# A nanobody against a DUF1330 domain-containing protein

The target is a DUF1330 domain-containing protein from a Chloroflexota bacterium.

Target sequence: MGHIQVREFNHKKGTEMAGYLIAELNVTDQELFAEFATKIVELVKDYDGRYLVRGGETEVIEGDWSPQRVVVIEFDSYERVQAFAHSAEYKELAEIRSNSSTSSTIIVDGV

Starting nanobody, numbered sequentially along the chain: EVQLVESGGGLVQAGGSLRLSCVASGIRRLGDFTAWYRQPPGNERDWVATINNDKTQYADSVKGRFTVSRDNAKNTLYLQMNSLEPEDTATYYCWDADHDIWGQGTLVTVSS

In silico complex, binder last:
């Protein structure tokens, strides 16, 4: 019989909790966006990030929010995702994304 | 193991048609952002067509001749290629951007 408990993934390390990047995107130039999508994966790997959601199917449960494409990336800490999001490499790729999509992106401290 | 396997390539005369298939295995569903690329002999890989959710986009060189589509029940991405020209000769690859995986390719040869 499988476990029916809520799992805590790295949230009780004593000094650091995971950090997250959460984005919603609406792709407008699919060729140019594909260039971004390929390159951003390598940068995420360089910062030891892990995709938890990348464009998976969504279902509206409540409210008016109906995103086309959702991305969730987990990092080892909030400080790590801050370093990723503020890096020169990320800013260069973000320009490709902004020329090929509309997006909203936040970073969030985990529990 | 997650894999994309292309099929449907072959030799066809100019003006002919082919339908390429890309079947995903090892995942429950192809990603919503998927694409076809092609690599002509001795050249770099070029973008052909993308389907993102219900939205499709095409390279100028194939607009009106090629149609990308997806069948979720079969976990398969398709490329319908009509009015083929010798310049369409290439190895065709499918790509799932969401899972970041590429197929191994299927060769299309268009003879004059």
């Amino acid at each position: 019989m499988g476990h029916i408990q809520v799992r805590e993934f790295n949230h009780k390390k004593g000094t650091e909790m995971a950090g997250y990047l959460i984005a919603e995107l609406n792709v407008t130039d699919q060729e140019l966006f594909a260039e971004f999508a390929t390159k951003i994966v390598e940068l995420v790997k360089d910062y030891d990030g892990r995709y938890l959601v990348r464009g998976g199917e969504t279902e509206v449960i409540e409210g008016d929010w109906s995103p086309q494409r959702v991305v969730v990336i987990e990092f080892d800490s909030y400080e790590r995702v801050q370093a990723f999001a503020h890096s020169a490499e990320y800013k260069e790729l973000a320009e490709i994304r902004s020329n090929s999509s509309t997006s909203s992106t936040i970073i969030v401290d985990g529990v | 193991e997650v894999q994309l396997v292309e099929s449907g390539g072959g030799l066809v005369q100019a003006g002919g048609s082919l339908r390429l298939s890309c079947v995903a295995s090892g995942i429950r569903r192809l990603g919503d952002f998927t694409a076809w690329y092609r690599q002509p002999p001795g050249n770099e890989r070029d973008w052909v067509a993308t389907i993102n959710n219900d939205k499709t986009q095409y390279a100028d060189s194939v607009k009106g001749r090629f149609t990308v589509s997806r069948d979720n029940a079969k976990n398969t991405l398709y490329l319908q290629m009509n009015s083929l020209e010798p310049e369409d000769t290439a190895t065709y690859y499918c790509w799932d951007a969401d899972h970041d995986i590429w197929g191994q390719g299927t060769l299309v040869t268009v003879s004059s």

All structures and binding effects here are computed estimates, and only experiments could confirm them.

## The CDR1 and CDR3 loops

Round 1 makes the change p.Ala97Gly in the binder's CDR3. Next to the parent, here the starting design, the variant is predicted to bind worse. Neither can be placed reliably on the target, so contacts offer no explanation. Ala97 stays.

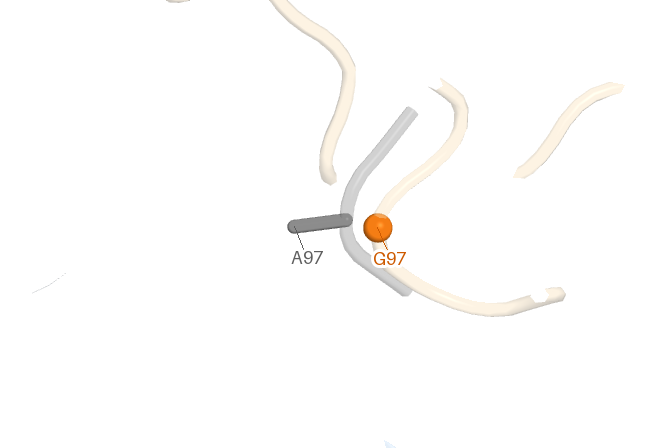
The p.Ala97Gly change, with the old side chain gray and the new one orange; target residues are blue in close-ups, but none is near enough to draw here. Throughout, dashed lines are the polar contacts of just the one model drawn; the text counts only contacts that most of the models share.

Round 2 tries p.Asp32Asn in CDR1. Of the two designs, the variant is the better predicted binder by far. A defined binding position emerges, with Asn32 hydrogen-bonded to the backbone of target Gly55. Asparagine is about the size of aspartate but is neutral and can donate hydrogen bonds, which may suit a spot near the target's acidic Glu57. This variant becomes the parent.

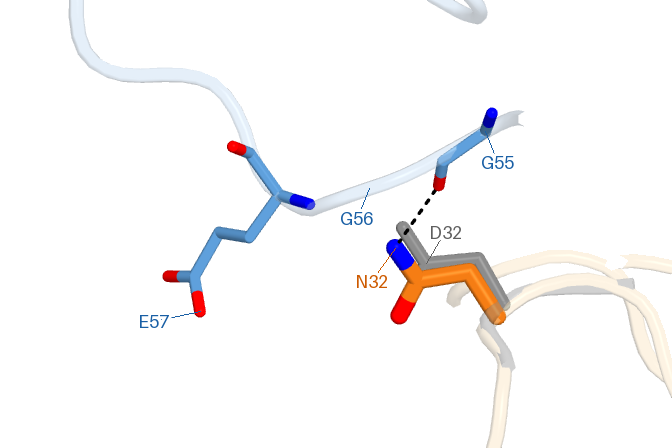
The p.Asp32Asn change beside target Gly55, Gly56 and Glu57.

Round 3 brings p.Ala97Glu, which is likely a major setback. The parent's Ala97 makes a backbone hydrogen bond to target Arg54, but with glutamate the binder has no dependable placement. An acid near an arginine sounds attractive, yet the site may not accommodate a long, charged side chain. The change is dropped.

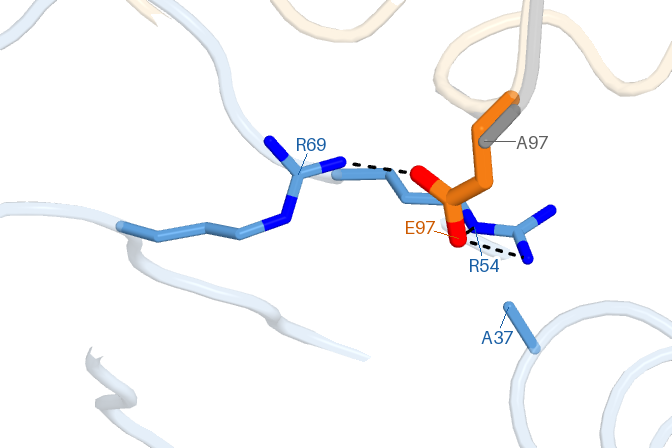
The p.Ala97Glu change near target Ala37, Arg54 and Arg69.

Round 4 tests p.Arg29Phe in CDR1, and the model estimates that it sharply diminishes binding. Arg29 forms a salt bridge with target Glu57, while the phenylalanine variant finds no settled position. The cost could come from losing that bridge or from introducing a bulky, oily ring. The parent stands.

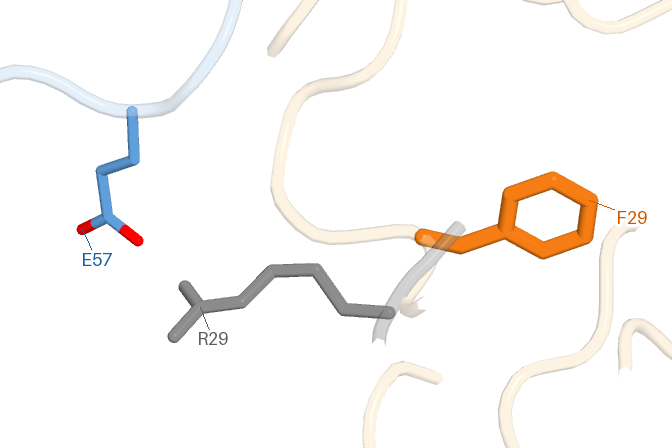
The p.Arg29Phe change near target Glu57, with the variant laid onto the parent's pose.

With p.Thr34Leu in round 5, predicted binding improves. Neither side chain at this CDR1 position keeps in regular touch with the target, so the contacts do not explain the gain. Leucine might help indirectly by supporting the loop. It is carried forward.

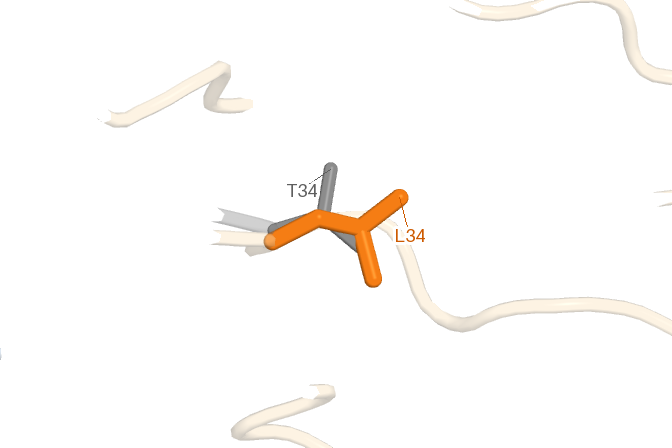
The p.Thr34Leu change, with no target residue close enough to draw.

## Around the target's Gln68, Arg69 and Gly55

Round 6 introduces p.Asn52Thr in CDR2, which is expected to lower affinity greatly. Asn52 hydrogen-bonds to target Gln68, whereas threonine bonds to and rests against target Gln30. The new contacts apparently do not compensate, perhaps because the branched side chain lacks the amide's reach toward Gln68. Asn52 is retained.

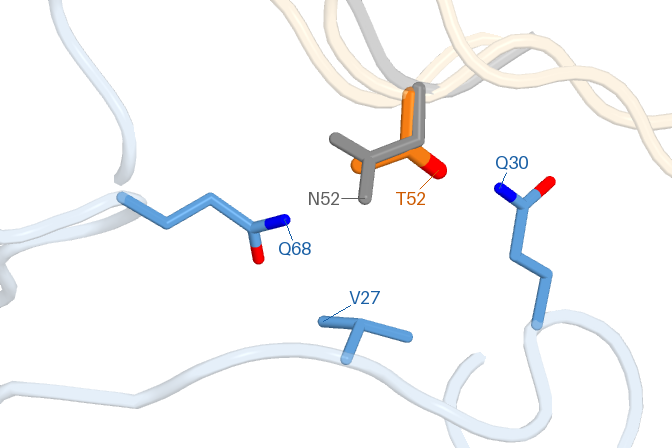
The p.Asn52Thr change among target Val27, Gln30 and Gln68.

Round 7 makes p.Asp98Gln in CDR3. Compared with the parent, the variant is predicted to bind worse. Asp98 lies against target Arg54 and forms a salt bridge with target Arg69. Neutral glutamine only grazes the target's Arg54, Gly55 and Gly56. Binder Asn52 gains contact with target Gln30, but losing the charge pair probably matters more, and Asp98 stays.

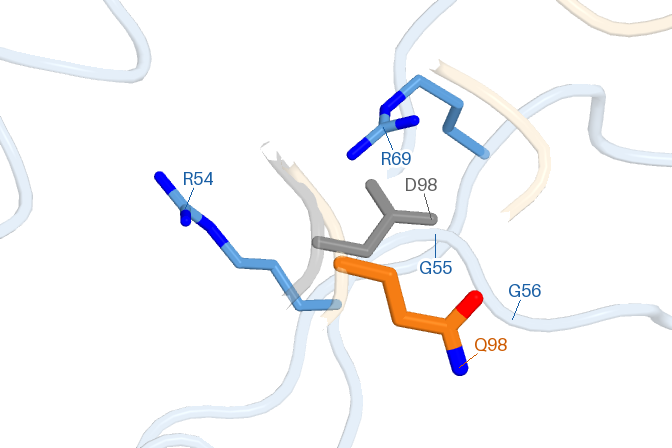
The p.Asp98Gln change with target Arg54, Gly55, Gly56 and Arg69.

Round 8 tries p.Arg29Asn. Between parent and variant, neither is clearly the better predicted binder. The salt bridge to target Glu57 disappears, and asparagine finds no lasting partner. The bridge therefore looks dispensable, which suggests that the trouble in round 4 came from phenylalanine itself. The parent keeps Arg29.

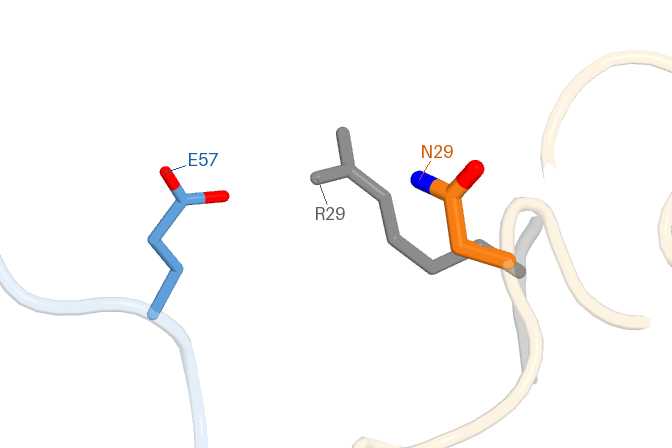
The p.Arg29Asn change near target Glu57.

Round 9 combines p.Asn32Pro with p.Ala97Leu, and the pair is likely a setback. Proline rests against target Gly55 but, lacking a donor, gives up the hydrogen bond. Leu97 keeps the backbone bond to target Arg54 and adds contact with the target's Phe33, Ala34 and Ala37. Elsewhere, binder Asn52 loses its bond to target Gln68, and binder Lys55 its backbone bond to target Gln30. The lost bonds may outweigh the added packing, though neither change can be blamed alone. Both are set aside.

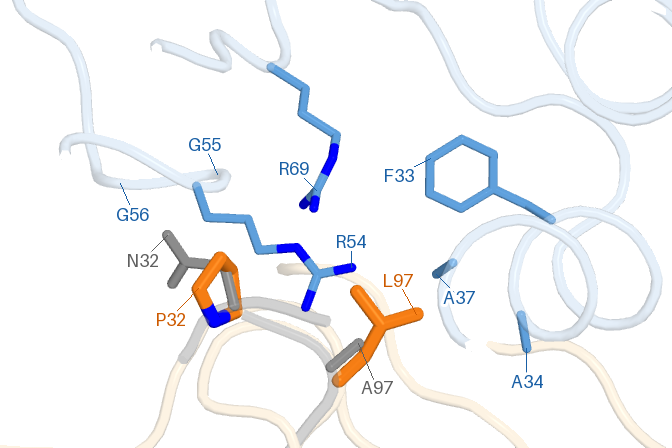
The p.Asn32Pro and p.Ala97Leu changes with target Phe33, Ala34, Ala37, Arg54, Gly55 and Arg69.

## The surface around the target's Gln30

Round 10 tests p.Gln57Glu in CDR2, and the model estimates that it boosts binding. Gln57 lies against target Gln30 and hydrogen-bonds to the backbones of target Thr28 and Gln30. Glutamate keeps the Gln30 contacts, loses the Thr28 bond and brings a negative charge close to target Asp29. Those differences look unfavorable, so the contacts leave the gain unexplained. Glu57 joins the parent.

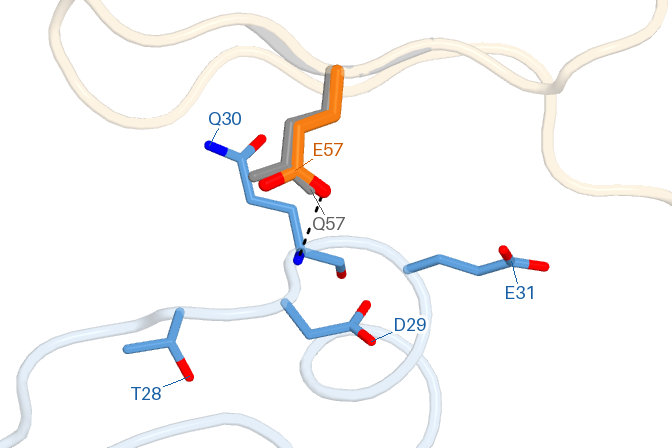
The p.Gln57Glu change beside target Thr28, Asp29, Gln30 and Glu31.

With p.Thr56Asp next door in round 11, predicted binding is essentially unaffected. Both residues merely brush target Gln30, so this CDR2 position probably has little stake in the interface, even when charged. The parent is unchanged.

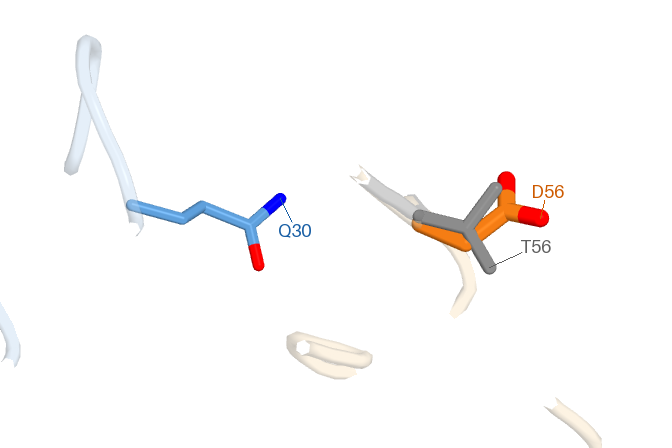
The p.Thr56Asp change near target Gln30.

Round 12 brings p.Phe33Val in the binder's CDR1, a change expected to lower affinity steeply. The binder's ring nestles against the target's Gln30, Phe33 and Ala34, and with valine the complex has no reliable arrangement. Valine is hydrophobic too, but presumably too small to cover that surface. The ring stays.

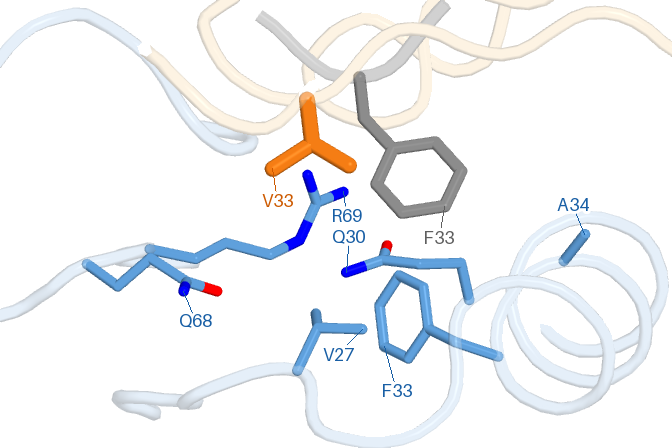
The binder's p.Phe33Val change facing target Val27, Gln30, Phe33, Ala34, Gln68 and Arg69.

Round 13 pairs p.Asn32Thr with p.Glu57Gln. Next to the parent, this variant is predicted to bind worse. Threonine preserves the hydrogen bond to the backbone of target Gly55, and glutamine keeps the contacts with target Gln30 while removing the like-charge pairing with target Asp29. The contacts suggest no penalty, but the result agrees with round 10's preference for glutamate. Threonine's own effect cannot be separated out, and neither change is kept.

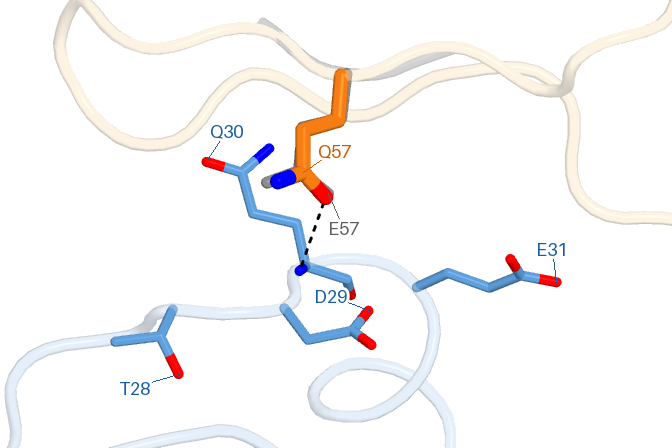
The p.Glu57Gln change with target Thr28, Asp29, Gln30 and Glu31.

## Along the target's helix and the nearby arginines

Round 14 makes p.Asp100Pro in CDR3. Of the two designs, the parent is the better predicted binder by a wide margin. Asp100 sits against target Val41. Proline touches target Thr38 as well, but the whole binder shifts. Binder Trp47 and Glu57 gain contacts with target Gln30, while binder Phe33 loses touch with target Gln30 and Ala34, and binder Lys55 loses its backbone bond to that glutamine. Proline's rigid ring may reshape the loop and pull the rest out of register. Asp100 remains.

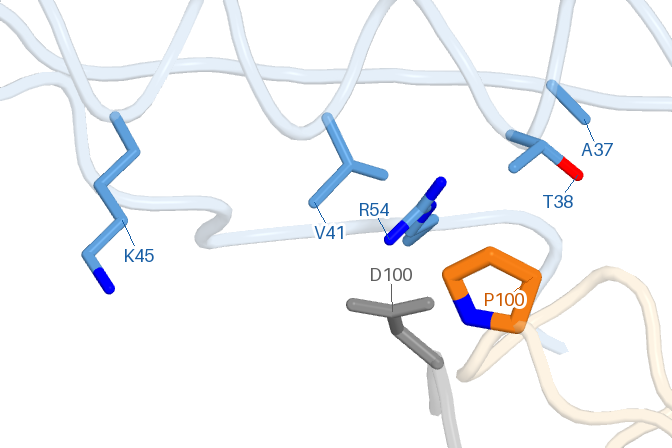
The p.Asp100Pro change near target Ala37, Thr38, Val41, Lys45 and Arg54.

Round 15 tries p.Ala97Asp, which is likely a step backward. Aspartate retains alanine's backbone bond to target Arg54 and adds salt bridges with target Arg54 and Arg69. As with glutamate in round 3, an acid here does not pay off. One possibility is that shedding water from a charge beside the helix's nonpolar face costs more than the bridges return. The change is discarded.

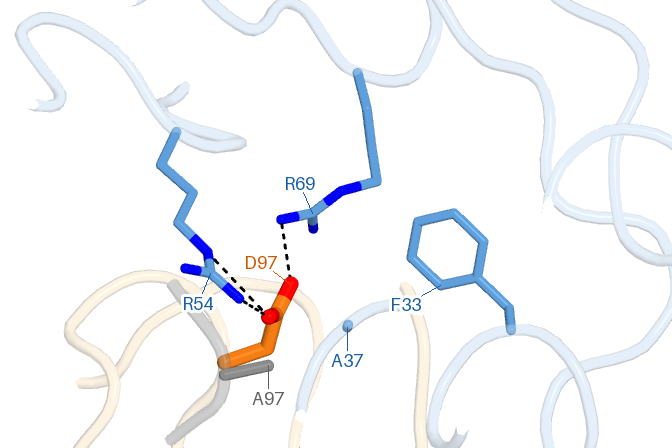
The p.Ala97Asp change with target Phe33, Ala37, Arg54 and Arg69.

Round 16 tests p.Thr50Glu in CDR2, and the model estimates that it severely weakens binding. Thr50 both hydrogen-bonds to target Gln30 and fits against it, while the glutamate variant cannot be docked with any certainty. A longer, charged side chain probably crowds a space suited to a small hydroxyl-bearing one. Thr50 is kept.

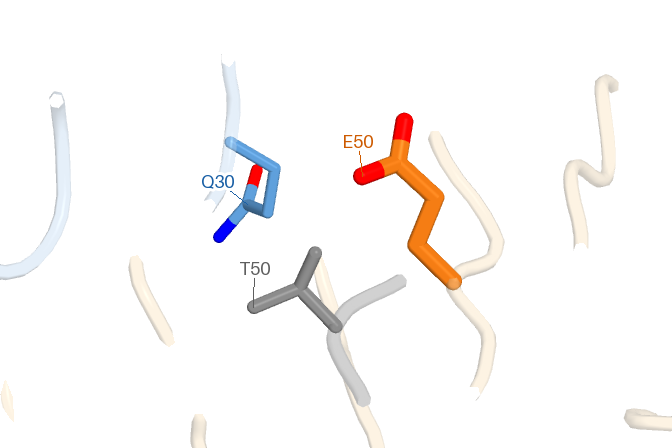
The p.Thr50Glu change beside target Gln30.

With p.Arg29Asn and p.Ile51Asn together in round 17, predicted binding is about unchanged. Asn29 again forfeits the salt bridge to target Glu57, and CDR2 position 51 only skims target Gln30 with either side chain. Since p.Arg29Asn alone made little difference earlier, position 51 seems tolerant as well. Neither change is adopted.

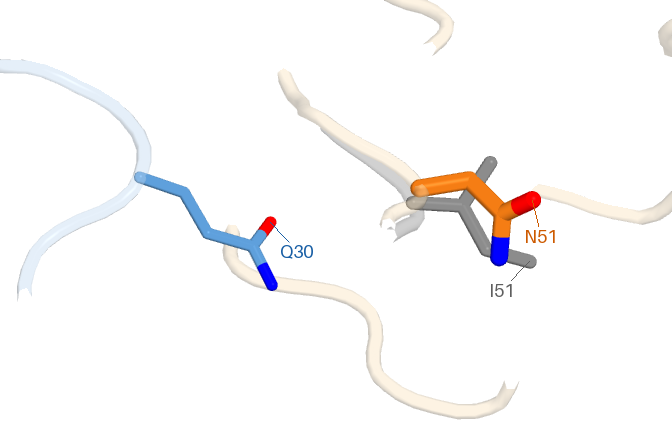
The p.Ile51Asn change near target Gln30.

Round 18 combines p.Trp95Tyr and p.Ala97Leu in CDR3, and together they are expected to raise affinity. Trp95 spans the target's Ala34, Ala37 and Thr38, whereas the smaller tyrosine touches only Thr38. Leu97 takes over the two alanines and keeps the backbone bond to target Arg54. Binder Asn52 gains a backbone bond to target Gln30, and binder Phe33 loses contact with target Ala34. Tyrosine may leave room for leucine, which in round 9 had to share the helix with tryptophan, but neither change is tested alone. Both are kept.

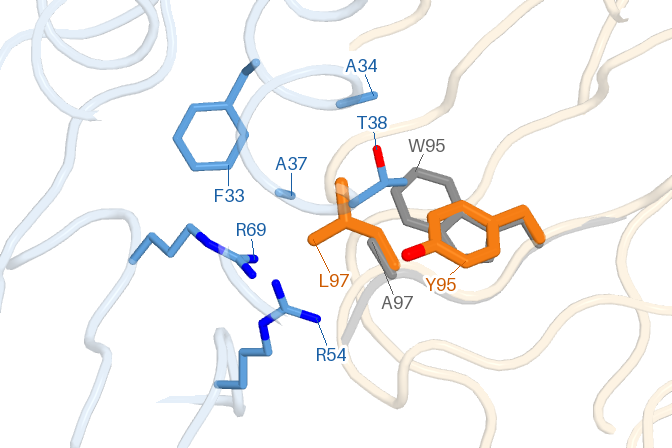
The p.Trp95Tyr and p.Ala97Leu changes with target Phe33, Ala34, Ala37, Thr38, Arg54 and Arg69.

## The interface as a whole

The best design carries p.Asp32Asn, p.Thr34Leu, p.Gln57Glu, p.Trp95Tyr and p.Ala97Leu. It is predicted to bind far better than the starting nanobody, and its interface is modelled with confidence.

Final sequence: EVQLVESGGGLVQAGGSLRLSCVASGIRRLGNFLAWYRQPPGNERDWVATINNDKTEYADSVKGRFTVSRDNAKNTLYLQMNSLEPEDTATYYCYDLDHDIWGQGTLVTVSS

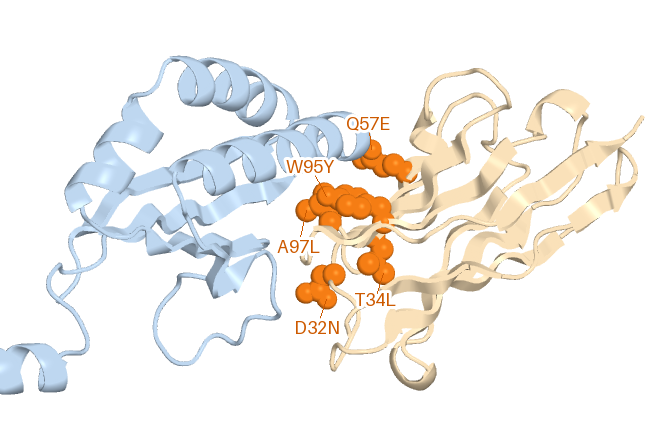
The final complex, with the target pale blue, the binder pale orange and the side chains that differ from the start as orange spheres.

The predictions favor a binder that surrounds target Gln30. A large aromatic at binder position 33 covers it along with target Val27 and Phe33, a small polar Thr50 hydrogen-bonds to it, and Asn52, Lys55 and Glu57 add bonds involving backbone atoms. Framework Trp47 rests on neighboring target Glu31. Glutamate at binder position 57 and leucine at 34 are also favored, for reasons the contacts do not reveal.

Farther along the helix, the predictions favor the binder's Tyr95 and Leu97 as a pair over target Ala34, Ala37 and Thr38, with Asp100 against target Val41. On the adjacent strands and loop, they favor an acid at binder position 98 for target Arg69 and a neutral amide at 32 for the backbone of target Gly55.

The changes to avoid, by these predictions, are acids at binder positions 32, 50 and 97, valine at 33, threonine at 52, glutamine at 98, proline at 100 and phenylalanine at 29. Charge pairs need judging site by site: the one from position 98 appears valuable, the one from 29 is optional, and those from 97 come with weaker predicted binding.